Designing an antibody against TsaE

The target is the tRNA threonylcarbamoyladenosine biosynthesis protein TsaE from Leptospira.

Target sequence: MIKNFVSVPLGKIKPILSALNQNIDNLLSEKKFPCILFSGDLGAGKTTFIRKWMDSRDSGELVNSPTFALHNLYDLNDIPVHHFDLYRIKDISELFELGFDEIWGKEGISLIEWWEIAESMLPKEGRLYLNIEHDTLETRNYTLETSA

Starting antibody Fv, with heavy (H:) and light (L:) chains each numbered sequentially: VH: EVQLQQSGPELVQPGASVKISCKTSGYGVHASFKHWVKQSHGKSLEWIGGIIIQAERTSYKQSFKDKATLTVDKSSSTAYMELNSLTSEDSAVYYCATTFLNYWGQGTLVTVSA VL: DILLTQSPAILSVSPGERVSFSCRASQSVRDNLHWFQQRINGSPRLLIEYATTLLSGIPSRFSGSGSGTDFTLTINSVESEDIADYYCQQSFSMTRTFGSGTKLEIK

In silico complex, binder last:
């Protein structure tokens, strides 16, 4: 499945959030642990999108970029949400040493920015791909995919 | 449908450099990473490395770190591989492929003549 | 690097026969093993991902099995269009590696 949202104003992302939540809830109902894989332009608003997504699920958690910490953990009504940013990873062995492969697909919901360097460590099931690209200063293009 | 179009064949002298292009058409996750693969005549496939298009972040097989340079022009959705200091051992077909290795370019033949 | 050993180097069979391709990894790759077909003058074509998952558009006569270190690609009833080289490829490590290949010939 591929779903495109073209020229979306920055404040009008509810349709994307709804589509994402429907797919997440389906996977959770199947006892799978989703990995949401974010891609797209640097500075396109991936962390801001994640903050809005957490709000859409009634989280009170403060969402911060994990670019330097690599991994932030949030609580979503007793479901752990693991937020990763792999932008600064230079060697995939760092990820094995941190045990990220023991989280992905095995517990909670994983939100992974810049996942491409670690693609080979990701589980084959439960992947949701979200691409965010610049369109104009005030709009973005979003693509949600469930298979490749 | 995702399609990859590579630049045409190259006939070059030893010691020269060559730059191969790979333009991806289509949309979505397939365009986020580009793999490069070498196939010498009559031999198996050898992964060279890849690049995260939007971050311009590269990953190389160790044996290719000093041979290949991967770059990208994001505005044209075109990835490039430059091979330097060519020898006869670099004569091969070079492929680009999308994120999951499921869409491949047509290949670019590089022939290094003595 | 993870070495993938394919055997035999050449399979020669008659049309309609069942054929199996072997791939052995130097260490466990779990199910991160994929199969490719390459016809003469063609680009590699992904047939099976994650050991057993047949890609859309690939004929159902192709199947894959195995996990860990031992993997098999099977063509249940070989057709003339299946003449090609077949490669296994692992994605368990960041550095991808391919097997040496098995050439399928039709008698």

All structures and binding outcomes here are computed predictions, not measurements.

Problem: What does swapping G to N at position H:28 do?

Solution: Predicted binding is reduced, so the starting design remains the running best. The glycine only grazes the target's E145 (target residues carry no prefix). The variant cannot be placed reliably, leaving the cause unclear.

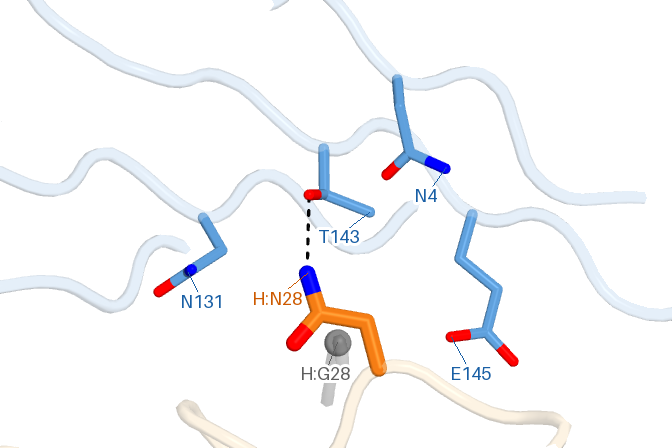
G to N at H:28 near N131 and E145, with the old side chain gray, the new one orange and target residues blue. Here and below, any dashes link polar atoms that lie close in one sampled model; the text counts only contacts that most of the models share.

Problem: How does S to F at position H:32 fare?

Solution: Predicted affinity decreases, and the swap is dropped. The serine rests against E116 and hydrogen-bonds to it. Phenylalanine lacks that hydroxyl and may be too bulky, though its placement is uncertain.

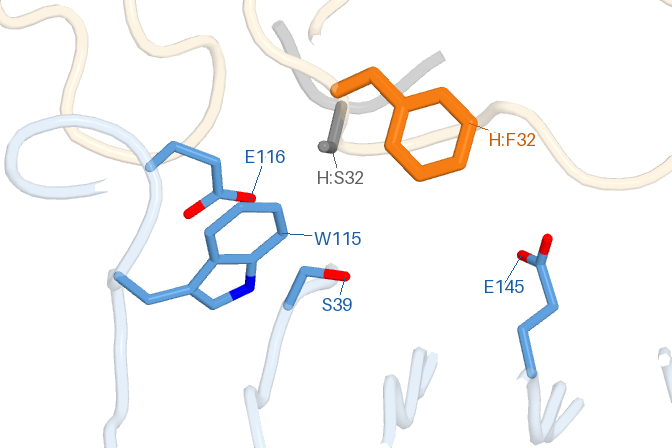
S to F at H:32, laid onto the earlier pose near W115 and E116.

Problem: What follows from S to E at position L:93?

Solution: Predicted binding is greatly improved, making this the running best. The serine brushes S120, while the glutamate has no lasting contact. Elsewhere L:N32 gains a hydrogen bond to K124, H:S32 loses its bond to E116, and H:V29 stops packing against E145. These changes do not readily explain the gain.

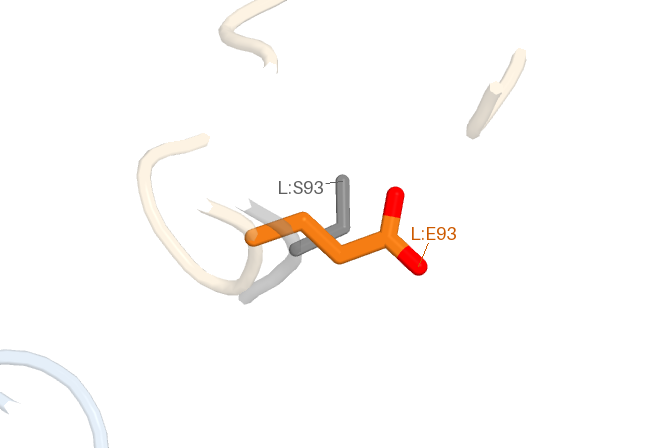
S to E at L:93, with the old binder laid onto the new pose.

Problem: What if one step combines R to I at position H:57, T to V at H:99, N to L at L:32 and E back to S at L:93?

Solution: The variant is predicted to bind more tightly and becomes the running best. H:57 trades hydrogen bonds to the Y87 and I89 backbone for packing against Y87 and W114. H:V99 settles against W115 and E119, where threonine only skimmed W115. L:32 gives up hydrogen bonds to S120 and K124 for light contact with F96 and S120, and L:S93 brushes I92. Nonpolar side chains plausibly suit these aromatic surfaces, but the pose also shifts, and no single swap can take the credit.

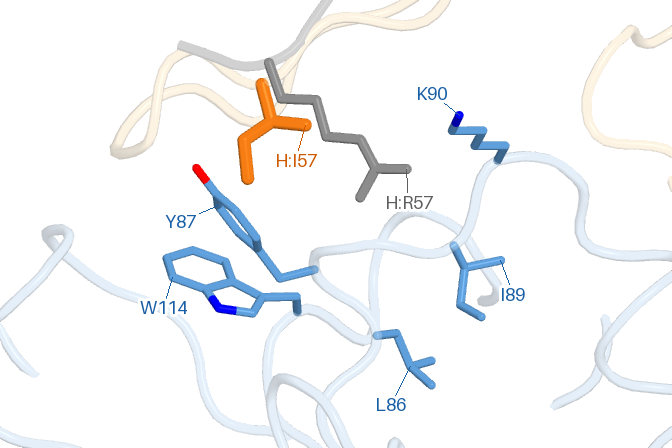
R to I at H:57, with Y87, I89 and W114.

Problem: How do G to R at position H:28, I to V at H:52, R to Y at L:30 and E to R at L:49 work together?

Solution: Predicted affinity decreases sharply, and the set is discarded. No trustworthy pose emerges. The swaps remove the salt bridges from L:R30 to D101 and L:E49 to K124, and shorten the side chain lying against W114, E116 and I117. Any of these could contribute.

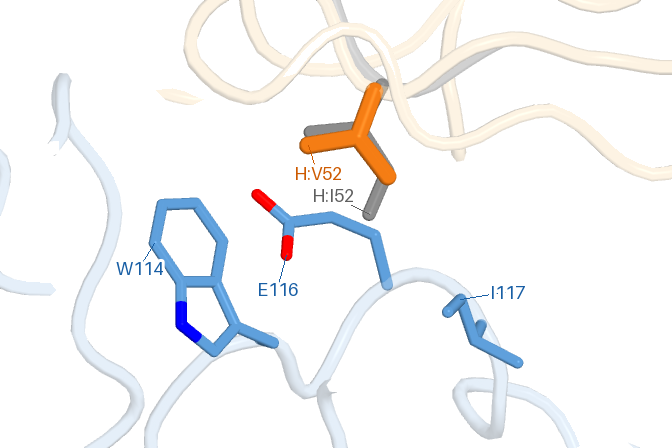
I to V at H:52, with W114, E116 and I117.

Problem: What about S to N at position H:32, V to R at H:99, E to Y at L:49 and M to V at L:94?

Solution: The predicted effect is strongly negative, so none is kept. The variant's position is unresolved. Possible costs include a long, charged arginine where valine meets W115, the lost bridge to K124, and a shorter reach from L:94 toward I92 and I117.

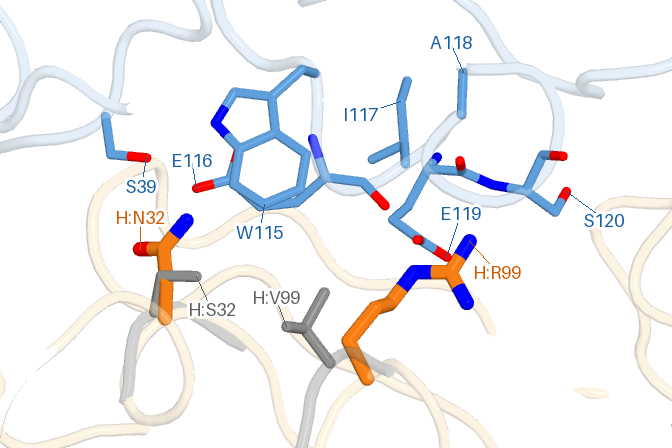
V to R at H:99 and S to N at H:32, laid onto the earlier pose near W115, E116 and E119.

Problem: What happens with F to A at position H:33?

Solution: The swap is expected to hurt and is dropped. The ring lies against E116, which alanine no longer reaches, and H:Q54 loses a hydrogen bond to D41. A new salt bridge from L:R96 to E119 apparently does not compensate.

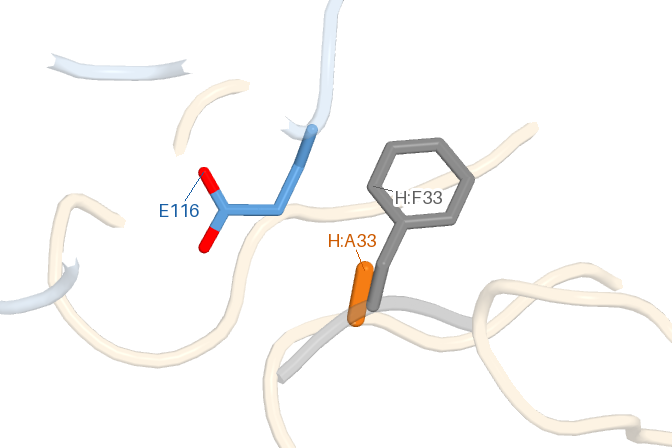
F to A at H:33, with E116.

Problem: Does Y to Q at position L:50 make a difference?

Solution: Predicted binding is essentially unchanged, and the tyrosine stays. Both side chains lie along K124. Glutamine adds a hydrogen bond to the S120 backbone without evident benefit, suggesting that the ring is not essential.

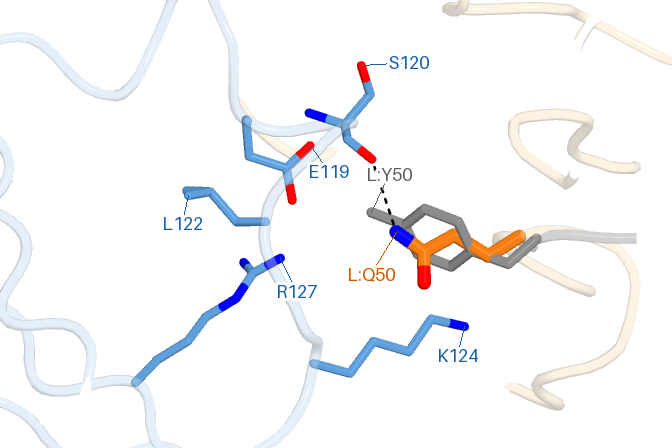
Y to Q at L:50, with S120 and K124.

Problem: What comes of F to Y at position H:33, I to P at H:52, Y to L at L:50 and F to T at L:92?

Solution: The variant is predicted to bind more weakly and is set aside. H:Y33 and L:L50 keep their contacts with E116 and K124. Proline, however, loses the isoleucine's hold on W114, E116 and I117, and threonine only grazes F96, where phenylalanine packed. Those losses are the likelier causes.

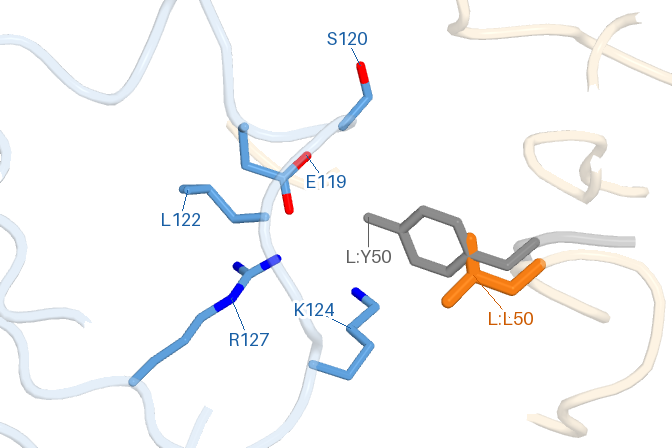
Y to L at L:50, with S120 and K124.

Problem: How does A to D at position H:31 turn out?

Solution: Predicted affinity increases, and this becomes the running best. Neither residue makes lasting contact with the target. D41 exchanges its hydrogen bond with H:Q54 for a salt bridge with H:K74, but that also happens in the previous step, so the contacts leave the gain unexplained.

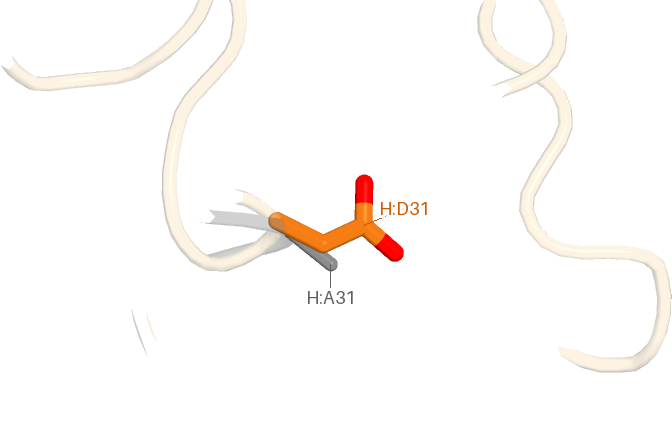
A to D at H:31, with no target residue close enough to draw.

Problem: What is the effect of T to D at position L:53?

Solution: Predicted binding stays about the same, and the threonine remains. Aspartate turns a glancing contact with K124 into a salt bridge. That lysine already pairs with L:E49, so another acid may add little.

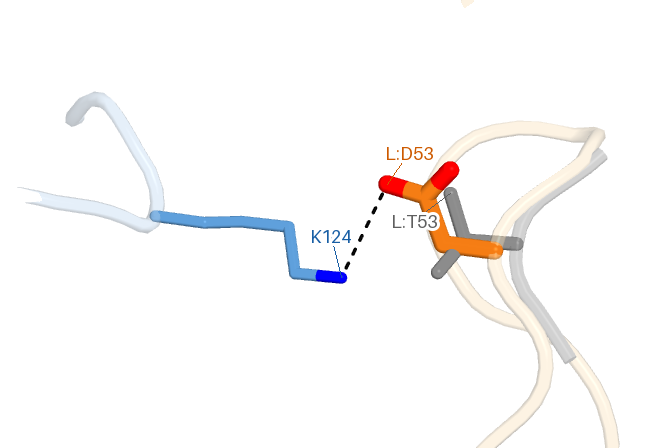
T to D at L:53, with K124.

Problem: How do S to N at position H:32, T to A at H:58, D to E at L:31 and M to L at L:94 fare?

Solution: Predicted binding is reduced, and the running best stands. H:32 leaves E116 and only brushes S39 and N131, while H:58 and L:31 remain out of steady contact. Leucine sits more snugly than methionine against K90, D91, I92 and I117, so the lost E116 contact is the more plausible cost.

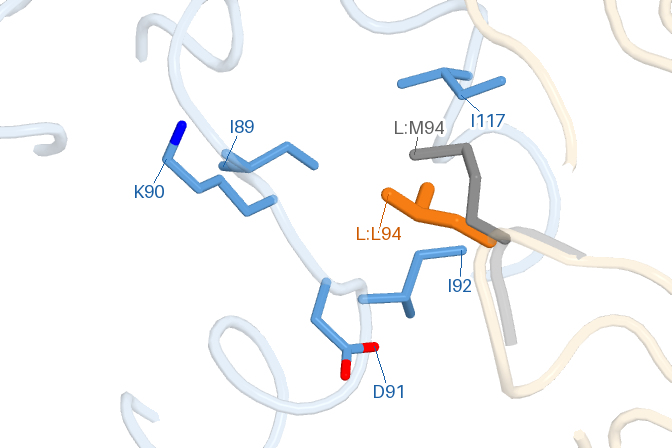
M to L at L:94, with K90, D91, I92 and I117.

Problem: What does M to K at position L:94 do?

Solution: Predicted affinity decreases steeply, so methionine is retained. Lysine hydrogen-bonds to the K90 backbone but gives up the light contacts with D91, I92 and I117. A positive charge probably sits poorly between K90 and these isoleucines.

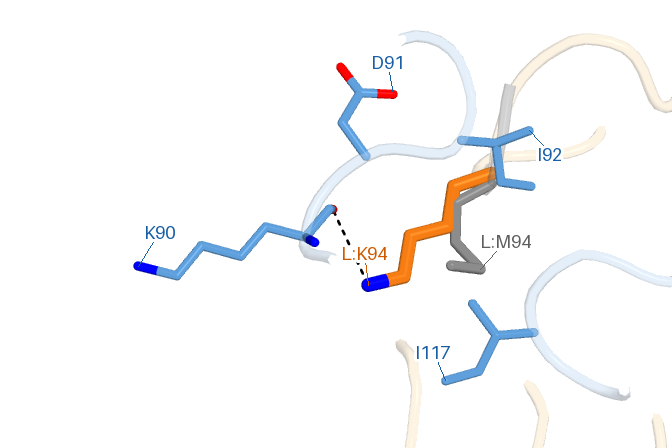
M to K at L:94, with K90, D91, I92 and I117.

Problem: What results from S to R at position H:32, I to F at H:57, Y to T at L:50 and F to L at L:92?

Solution: The set is expected to hurt considerably and is dropped. Arginine leaves E116 to hydrogen-bond with N131, H:57 moves from Y87 to I117, and threonine hardly reaches K124. Leucine still meets F96. The new contacts seem poor substitutes, though their separate effects are unknown.

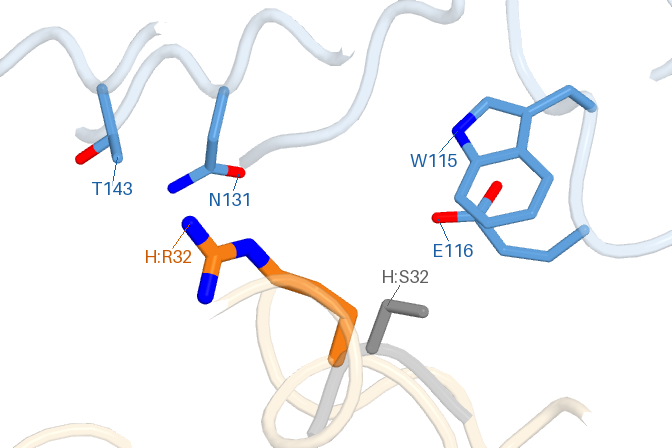
S to R at H:32, with E116 and N131.

Problem: And F to W at position L:92?

Solution: The predicted effect is negative, so phenylalanine stays. Both rings rest against F96. The larger one may fit less well, but the contacts show no clear reason.

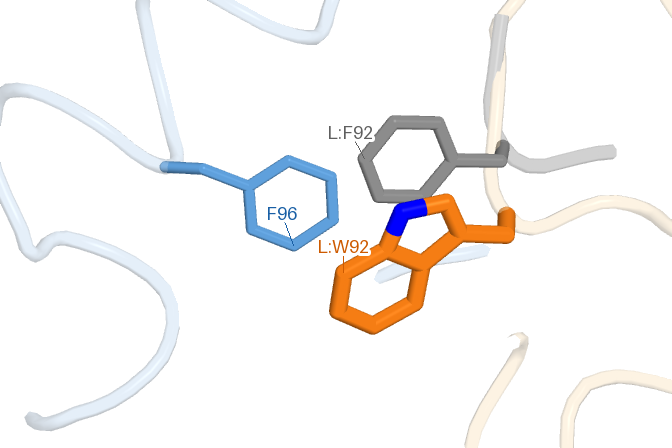
F to W at L:92, with F96.

Problem: What happens with F to P at position H:33, L to Y at L:32, Y to S at L:50 and S to W at L:91?

Solution: The variant is predicted to bind far more weakly and is not kept. It has no dependable pose. The rings touching E116 and K124 are gone, and added bulk may crowd F96 and the spot where the L:S91 backbone hydrogen-bonds to S120.

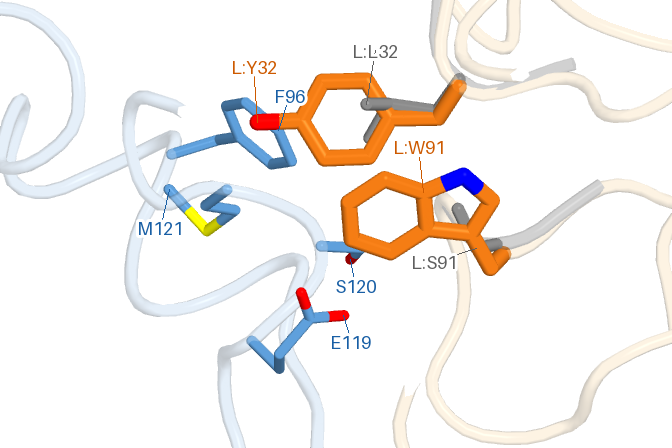
L to Y at L:32 and S to W at L:91, laid onto the earlier pose near F96 and S120.

Problem: How do V to M at position H:29, Q to H at H:54, I to M at H:57 and M to W at L:94 turn out?

Solution: Predicted binding is greatly reduced, and the set is discarded. H:29 keeps its backbone hydrogen bond to E145 but loses its packing against W115, Y129 and E145. Histidine loses the glutamine's bond to E133. H:M57 adds W114 and I117 contacts, while L:W94 meets only I117. H:V99 and H:F100 also leave W115, so uncovering that tryptophan may be an important cost.

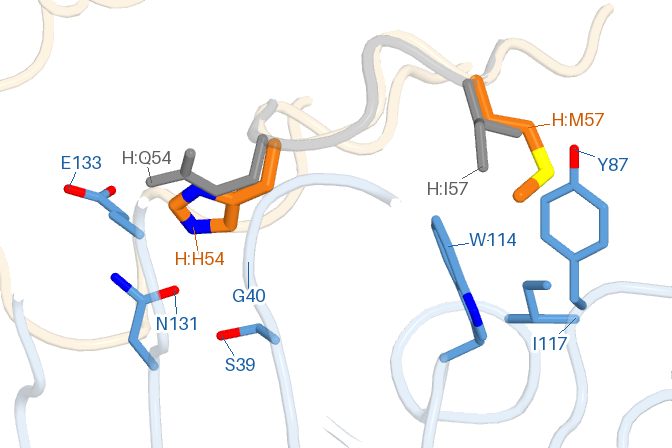
Q to H at H:54 and I to M at H:57, with G40, Y87, W114 and E133.

The overall best design carries A to D at H:31, R to I at H:57, T to V at H:99 and N to L at L:32. It is predicted to bind much more tightly than the start, with moderate confidence in the modelled interface.

Final sequences: VH: EVQLQQSGPELVQPGASVKISCKTSGYGVHDSFKHWVKQSHGKSLEWIGGIIIQAEITSYKQSFKDKATLTVDKSSSTAYMELNSLTSEDSAVYYCATVFLNYWGQGTLVTVSA VL: DILLTQSPAILSVSPGERVSFSCRASQSVRDLLHWFQQRINGSPRLLIEYATTLLSGIPSRFSGSGSGTDFTLTINSVESEDIADYYCQQSFSMTRTFGSGTKLEIK

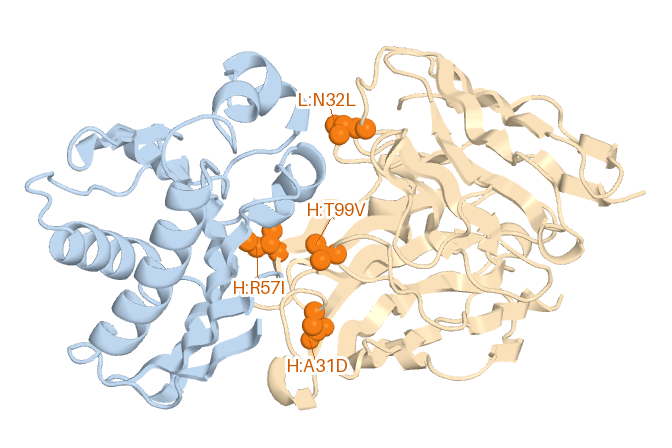
The final complex, with the target pale blue, the binder pale orange and side chains that differ from the start as orange spheres.

The predictions favor nonpolar cover for this target's aromatic and aliphatic residues: H:V29, H:V99 and H:F100 around W115, H:I52 at I117, H:I57 at Y87, and L:L32 and L:F92 at F96. Beside E116 they favor a small serine at H:32 and a ring at H:33. Polar partners complete the modelled interface: L:R30 with D101, L:E49 with K124, H:K74 with D41 and H:Q54 with E133. Many of these residues are never swapped alone, so their individual worth is uncertain. Aspartate is favored at H:31 without direct contact, and L:50 accepts tyrosine or glutamine.

The predictions argue against asparagine at H:28, phenylalanine at H:32, alanine at H:33, tryptophan at L:92 and especially lysine at L:94. An extra polar bond around S120 or K124 does not by itself raise predicted affinity.